# A helical minibinder against the phosphatase KdsC

The binder covers a patch of bacterial 3-deoxy-D-manno-octulosonate 8-phosphate phosphatase (KdsC) formed by two helix ends, their adjoining loops and the C-terminal helix. Hydrophobic side chains lie there among charged residues and exposed backbone.

Target sequence: MKLEQRMQGIQLILSDVDGVMTSGGITYDNQGVETKTFHVRDGMGIKLWQRTGYRFGIITARSSHIVKLRMDELGVDLVRQGAENKLDIAKGIMDEMSLSLEQVCYIGDDLTDMALLENVGLSASVSDGAPEVKKVAHMVTKSAGGQGAIRELVEAILKGQNRWQELLQSYSGS

Starting binder sequence: SSSDAEVDAFLDAPRSSKIEQESRMIRLIFLLAKYLPKERAREVRAELQAEIERLRAGGTLEEYERVFREYLAIYREAKQ

Co-folded model of the target and the binder:
Amino acid sequence: MKLEQRMQGIQLILSDVDGVMTSGGITYDNQGVETKTFHVRDGMGIKLWQRTGYRFGIITARSSHIVKLRMDELGVDLVRQGAENKLDIAKGIMDEMSLSLEQVCYIGDDLTDMALLENVGLSASVSDGAPEVKKVAHMVTKSAGGQGAIRELVEAILKGQNRWQELLQSYSGS
Amino acid sequence: SSSDAEVDAFLDAPRSSKIEQESRMIRLIFLLAKYLPKERAREVRAELQAEIERLRAGGTLEEYERVFREYLAIYREAKQ
């Protein structure tokens, strides 16, 4: 199946957080307070995707209030933290939404993403993802994790669905 | 509830473009799956997805609105 054909069927984008929406840095201060840096272009990308009526969600092995705050800002309610088995969690989301794997896109960066990447209808890696992840992914973004990779992925999918130009005009003219 | 009010506001807001009309129709597909029995939800989802594809091929904004209102009524009855 060609890459463009895979993109046409996508109705759900699922993403890892650390190393995809962030650079992968894990930052603590001396009080044990964690910080994370997200990219504003990814935020706009997620909002553009959600304007189509399709859904975005995250699956992360870690648990962080920072992630909840960011997802709340973006209107993302499909949030699964503390995930032990990302594929099982994704299948649960798909059951709730009556979706098949062929309608799901997943973007990851490391070996814990492999089961999802090998099973979804469209798999993506960030440019600085593990070599094994990039090898099995259907596409590799030019952007690194935390550098707008989600925005780049959304643009590619919307272009593959022939919806990018209309979305830009509707957004700019409303 | 407040989440129900937010969903109703989204569904009722006027839409002036085809992509915005499609957005709320697609949202309605996911909402219908939540409130209908699985077999009925699958049938209604397939019907609405086929209508969206037909409308993309040459539908007017008025036709989008008419189809949307038909399925909105199904959703609101199921939610009650």

The 80-residue binder meets this surface with its second and third helices. All structures and binding effects described here are predicted by computation, and none is measured in a laboratory. Each step mutates the incumbent, the best design so far, and its mutations carry forward only if the variant takes that place.

## The polar face of helix 3 and the middle of helix 2

Step 1 makes Gln49→Arg/Arg56→Glu in helix 3, where Gln49 grazes target Gln11 and Arg56 lies near the like-charged target Arg163. The variant ranks worse and is discarded. It has no reliably modelled binding position, so the apparent appeal of placing an acid near that arginine goes unconfirmed.

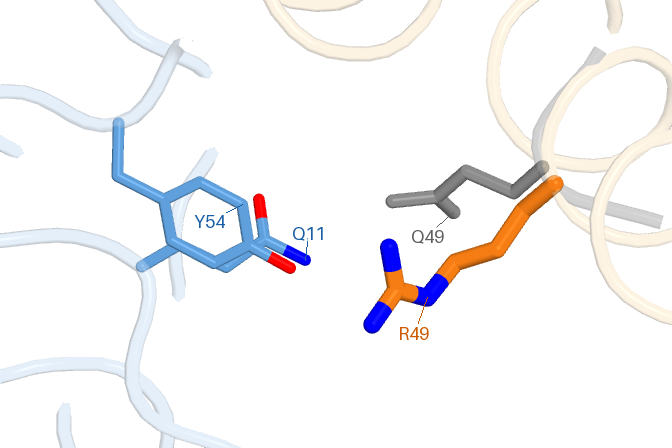
Gln49→Arg near target Gln11 and Tyr54, with the old side chain gray, the new one orange and target residues blue. These views use one predicted model apiece and draw its polar contacts as dashes; the discussion ignores those that don't recur across predictions.

Step 2, Arg24→Lys, changes a helix 2 residue with no lasting target contact. The modelled interface improves, and the variant becomes the incumbent. Lys24 makes no lasting contact either, but the binder shifts, bringing its Lys18, Ile19 and Arg56 against target Glu166, Thr52 and Tyr54, respectively. The benefit is probably indirect.

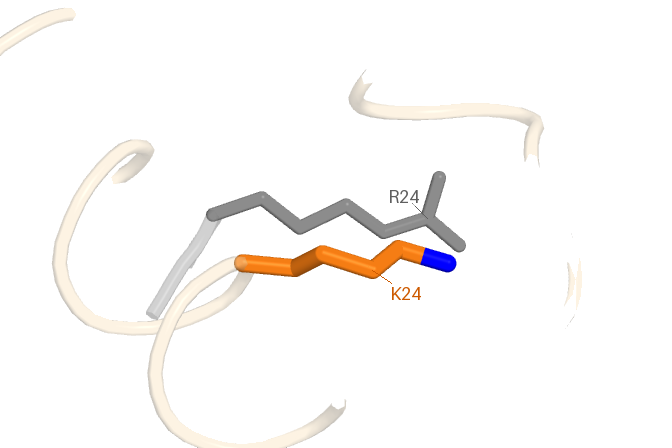
Arg24→Lys, with no target residue near enough to draw.

Step 3 combines Glu22→Asn/Arg56→Gln. Glu22 forms a salt bridge with target Arg163, while Arg56 rests against that arginine and hydrogen-bonds to target Tyr54. The variant scores far below the incumbent and cannot be placed with confidence. Losing the salt bridge is a plausible cause, although neither mutation is isolated.

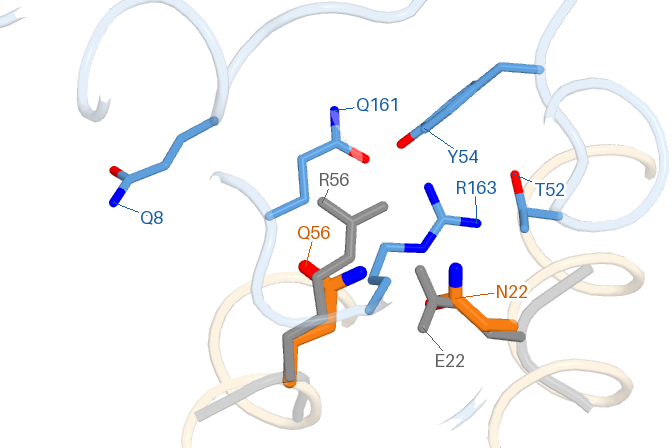
Glu22→Asn/Arg56→Gln, overlaid on the earlier design's pose, near target Tyr54, Gln161 and Arg163.

## Beside the target's C-terminal helix

Step 4 is Ile19→Phe, early in helix 2, where isoleucine touches target Thr52, Arg163, Glu166 and Leu167. The variant is predicted to bind more tightly and is kept. Phe19 retains the last three contacts, and binder Phe30 gains packing against target Gln11, Tyr54 and Arg55. A large side chain without isoleucine's branch next to the backbone may seat the helix better.

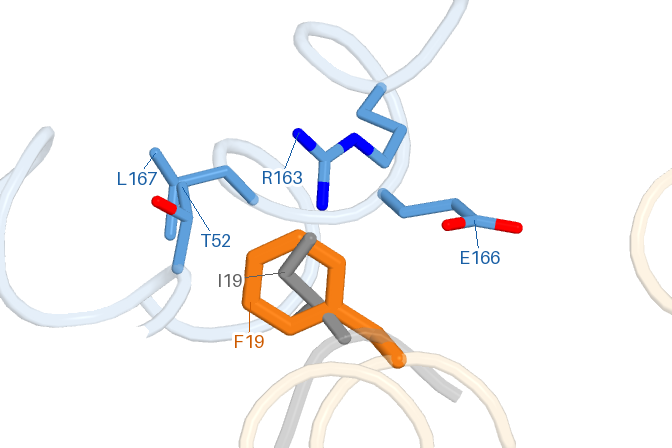
Ile19→Phe among target Thr52, Arg163, Glu166 and Leu167.

Step 5, Phe19→Trp, enlarges the ring lying against target Arg163, Glu166 and Leu167. The ranking hardly moves, so phenylalanine stays. Tryptophan also reaches target Arg51 and Thr52 and bonds to the Arg163 backbone, but binder Ser23 loses its hydrogen bond to the target Arg51 backbone. These changes may cancel.

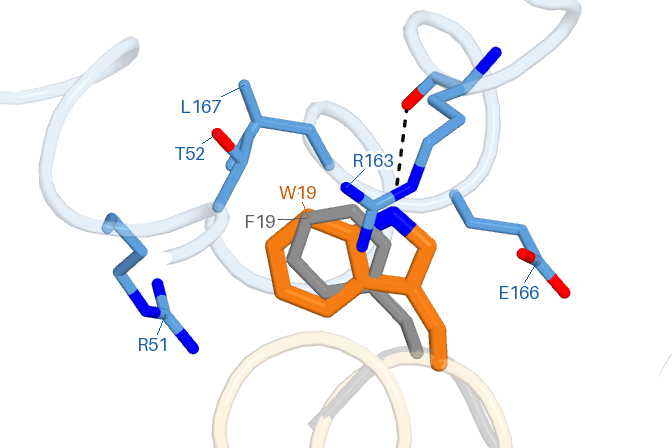
Phe19→Trp among target Arg51, Thr52, Arg163, Glu166 and Leu167.

## The target's two loops

Step 6, Arg42→Glu, reverses a helix 3 charge that pairs with target Asp95 and lies against Ser98. The variant scores about level with the incumbent and is dropped. Glu42 only brushes target Ser98, suggesting that the salt bridge contributes little, as is common for pairs exposed to water.

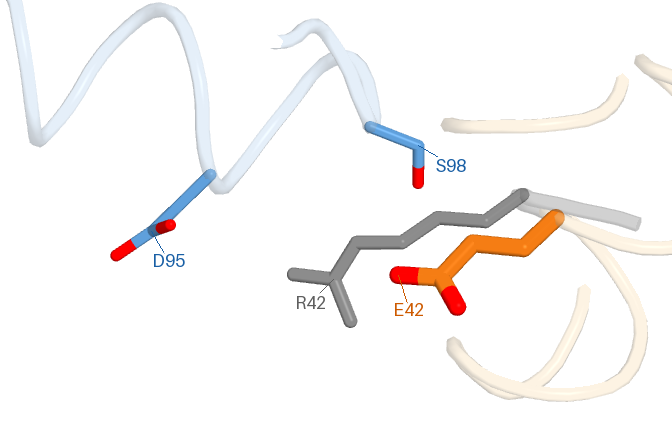
Arg42→Glu beside target Asp95 and Ser98.

Step 7, Phe30→Lys, replaces a helix 2 ring nestled among target Gln11, Tyr54, Arg55, Met97 and Leu99. Predicted binding is essentially unchanged, and Phe30 remains. The lysine hydrogen-bonds to the target Gly53 backbone near the positive Arg55, while binder Lys18 gains a salt bridge to target Glu166. New polar contacts may offset the lost packing.

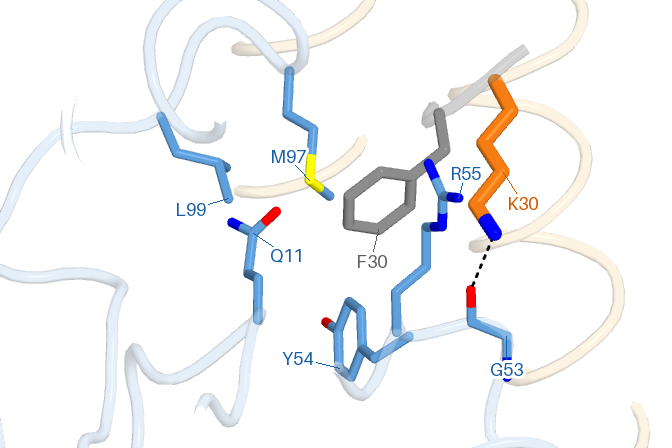
Phe30→Lys among target Gln11, Gly53, Tyr54, Arg55, Met97 and Leu99.

Step 8 makes Ile26→Asn in helix 2, where isoleucine covers target Thr52, Gly53 and Tyr54. This design ranks better and takes over. Asn26 still touches the latter two and adds a hydrogen bond to the target Thr52 backbone. An amide probably suits this spot because it can satisfy a backbone group that a hydrocarbon only covers.

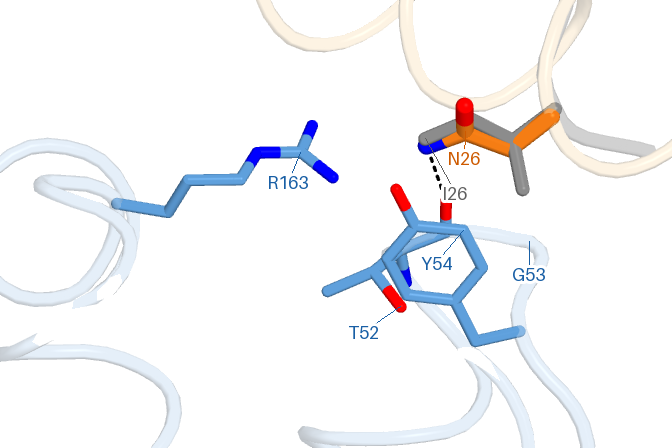
Ile26→Asn beside target Thr52, Gly53 and Tyr54.

## Along the contact face of helix 2

Step 9 combines Phe19→Ala/Ser23→Thr/Asn26→Ile. Phe19 leans on the target's C-terminal helix, Ser23 bonds to target Arg163 and the Arg51 backbone, and Asn26 bonds to the target Thr52 backbone. The modelled interface deteriorates, and the incumbent holds. Ala19 no longer reaches target Leu167, and both of those backbone bonds disappear. Undoing step 8 probably contributes, but each mutation's share is unknown.

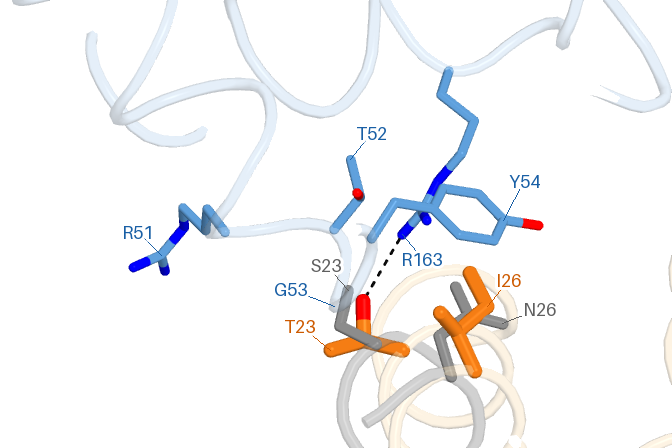
Ser23→Thr/Asn26→Ile near target Arg51, Thr52, Gly53, Tyr54 and Arg163.

Step 10, Phe19→Leu, puts an aliphatic group where the ring meets target Arg163, Glu166 and Leu167. The two designs rank about equally, leaving Phe19 in place. Leucine keeps the last two contacts, which suggests that the site needs suitably shaped hydrophobic bulk more than aromaticity.

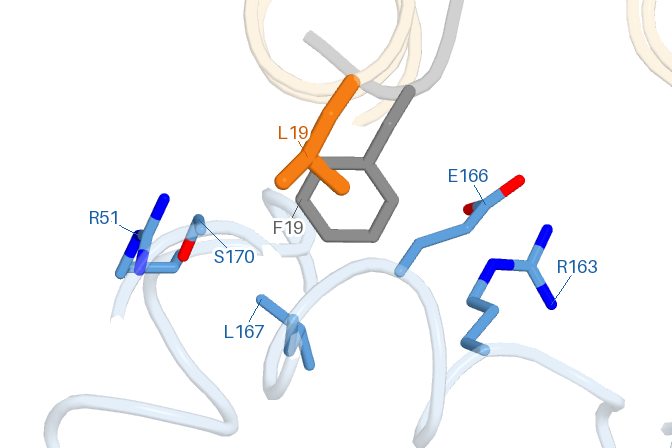
Phe19→Leu near target Arg163, Glu166 and Leu167.

Step 11, Ala33→Val, enlarges a residue touching target Met97. No clear change in affinity is predicted, and alanine is retained. Valine also reaches target Ser98, a contact that seems to be worth little.

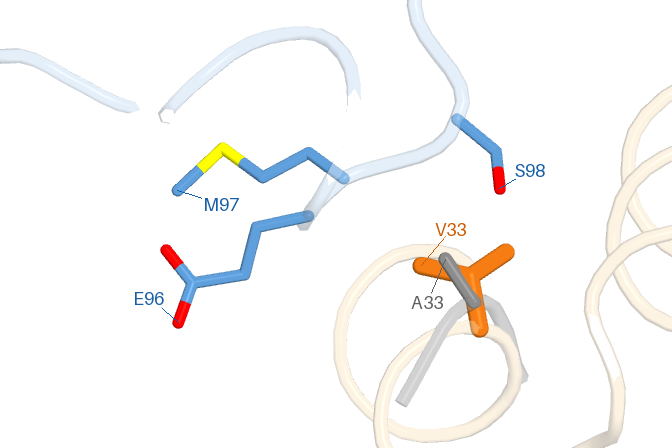
Ala33→Val beside target Glu96, Met97 and Ser98.

Step 12, Glu22→Leu/Phe30→Tyr, changes both the salt-bridge partner of target Arg163 and the ring against target Tyr54 and Met97. The variant is expected to be a much weaker binder and is rejected. No dependable complex emerges. Because position 30 tolerates lysine and step 3 also removes Glu22, suspicion falls on the lost acid, though tyrosine is never tested alone.

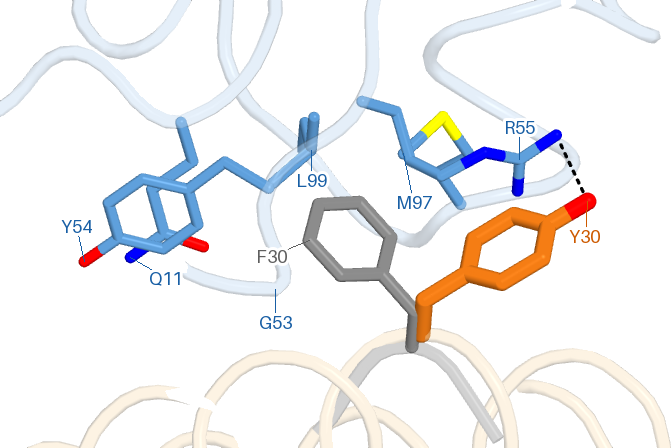
Phe30→Tyr among target Gln11, Tyr54, Arg55, Met97 and Leu99.

## The rim and its neighbouring contacts

Step 13 makes Gln21→Val/Ile29→Leu in helix 2. Gln21 has no persistent target contact, and Ile29 just skims target Gln11. The pair scores above the incumbent and is adopted. Neither new residue makes additional contact, but binder Asn26 gains a hydrogen bond to target Tyr54, and binder Arg27 meets target Gly53. A small adjustment in how the helix sits may be responsible.

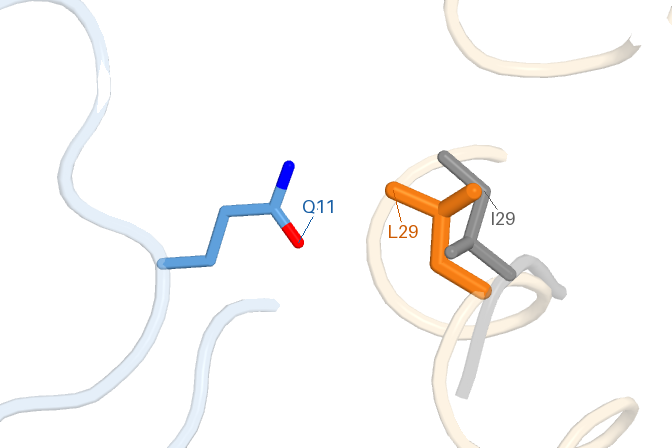
Ile29→Leu near target Gln11.

Step 14 combines Arg15→Ala/Ser23→Ala/Gln49→Asp. Arg15, in a loop, has no regular target partner; Ser23 touches target Thr52 and bonds to Arg163; Gln49 bonds to target Gln11. Tighter binding is predicted, and all three mutations carry forward. Ala23 keeps the packing without the hydrogen bond, Asp49 preserves its bond, and binder Phe19 gains contact with target Thr52. The contacts do not reveal which mutation helps.

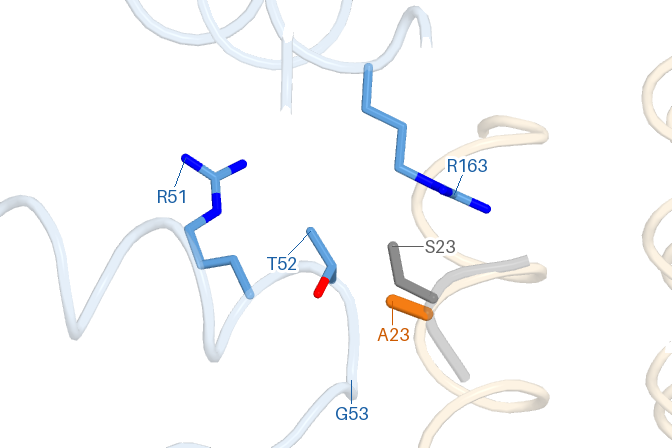
Ser23→Ala beside target Arg51, Thr52, Gly53 and Arg163.

Step 15 makes Phe19→Ser/Ala23→Ser/Ala41→Met. Phe19 lies against target Arg51, Thr52, Glu166 and Leu167, Ala23 touches target Thr52, and Ala41 in helix 3 grazes target Ser98. The variant ranks far worse and is set aside. Both serines form hydrogen bonds and Met41 rests on target Ser98, yet position 19 loses its packing against target Arg51, Thr52 and Leu167. That loss is a likely cause, although it is not isolated.

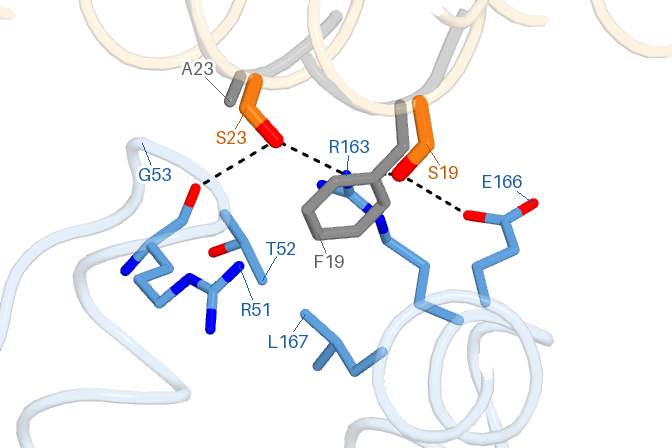
Phe19→Ser/Ala23→Ser among target Arg51, Thr52, Arg163, Glu166 and Leu167.

Step 16, Arg27→Ser, removes a positive charge on helix 2 close to target Arg55. The modelled interface is about as good as before, and Arg27 stays. Serine makes only glancing contact with target Gly53, so any repulsion it relieves appears minor.

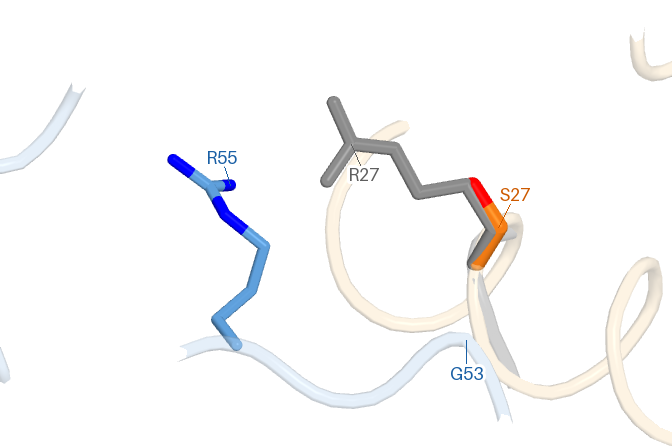
Arg27→Ser near target Gly53 and Arg55.

## The whole interface

The best design is the step 14 variant, which ranks far better than the start and has a confidently predicted interface. It carries Arg15→Ala/Ile19→Phe/Gln21→Val/Ser23→Ala/Arg24→Lys/Ile26→Asn/Ile29→Leu/Gln49→Asp.

Final binder sequence: SSSDAEVDAFLDAPASSKFEVEAKMNRLLFLLAKYLPKERAREVRAELDAEIERLRAGGTLEEYERVFREYLAIYREAKQ

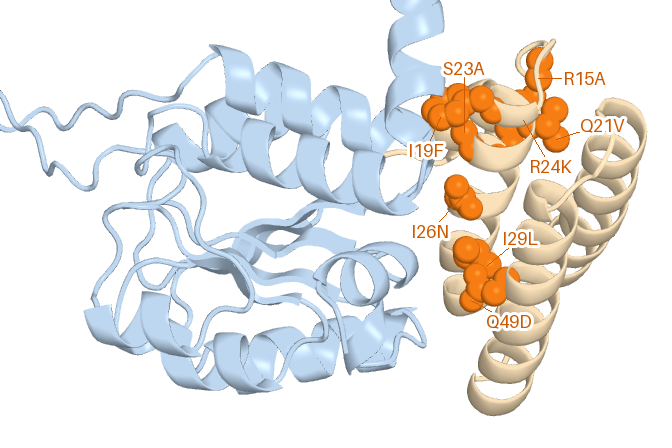
The final complex, with the target pale blue, the binder pale orange and side chains that differ from the start as orange spheres.

The predictions favor an interface carried by helix 2. Position 19 calls for a large hydrophobic side chain against target Glu166 and Leu167, with phenylalanine ahead of isoleucine and about level with leucine and tryptophan. Position 22 appears to need an acid facing target Arg163, and position 26 does better with asparagine bonding to the target Thr52 backbone than with isoleucine. Alanine suffices at position 23, while position 30 accepts lysine as well as phenylalanine.

Helix 3 adds polar support, with Lys38 pairing with target Asp95, Arg45 and Asp49 bonding to target Gln11, and Arg56 bonding to the target backbone at Gln161 and Asn162. On the evidence of combined mutations, the predictions argue against shrinking position 19 to alanine or serine, removing the charge of Glu22, or replacing Arg56 merely because it sits near another arginine.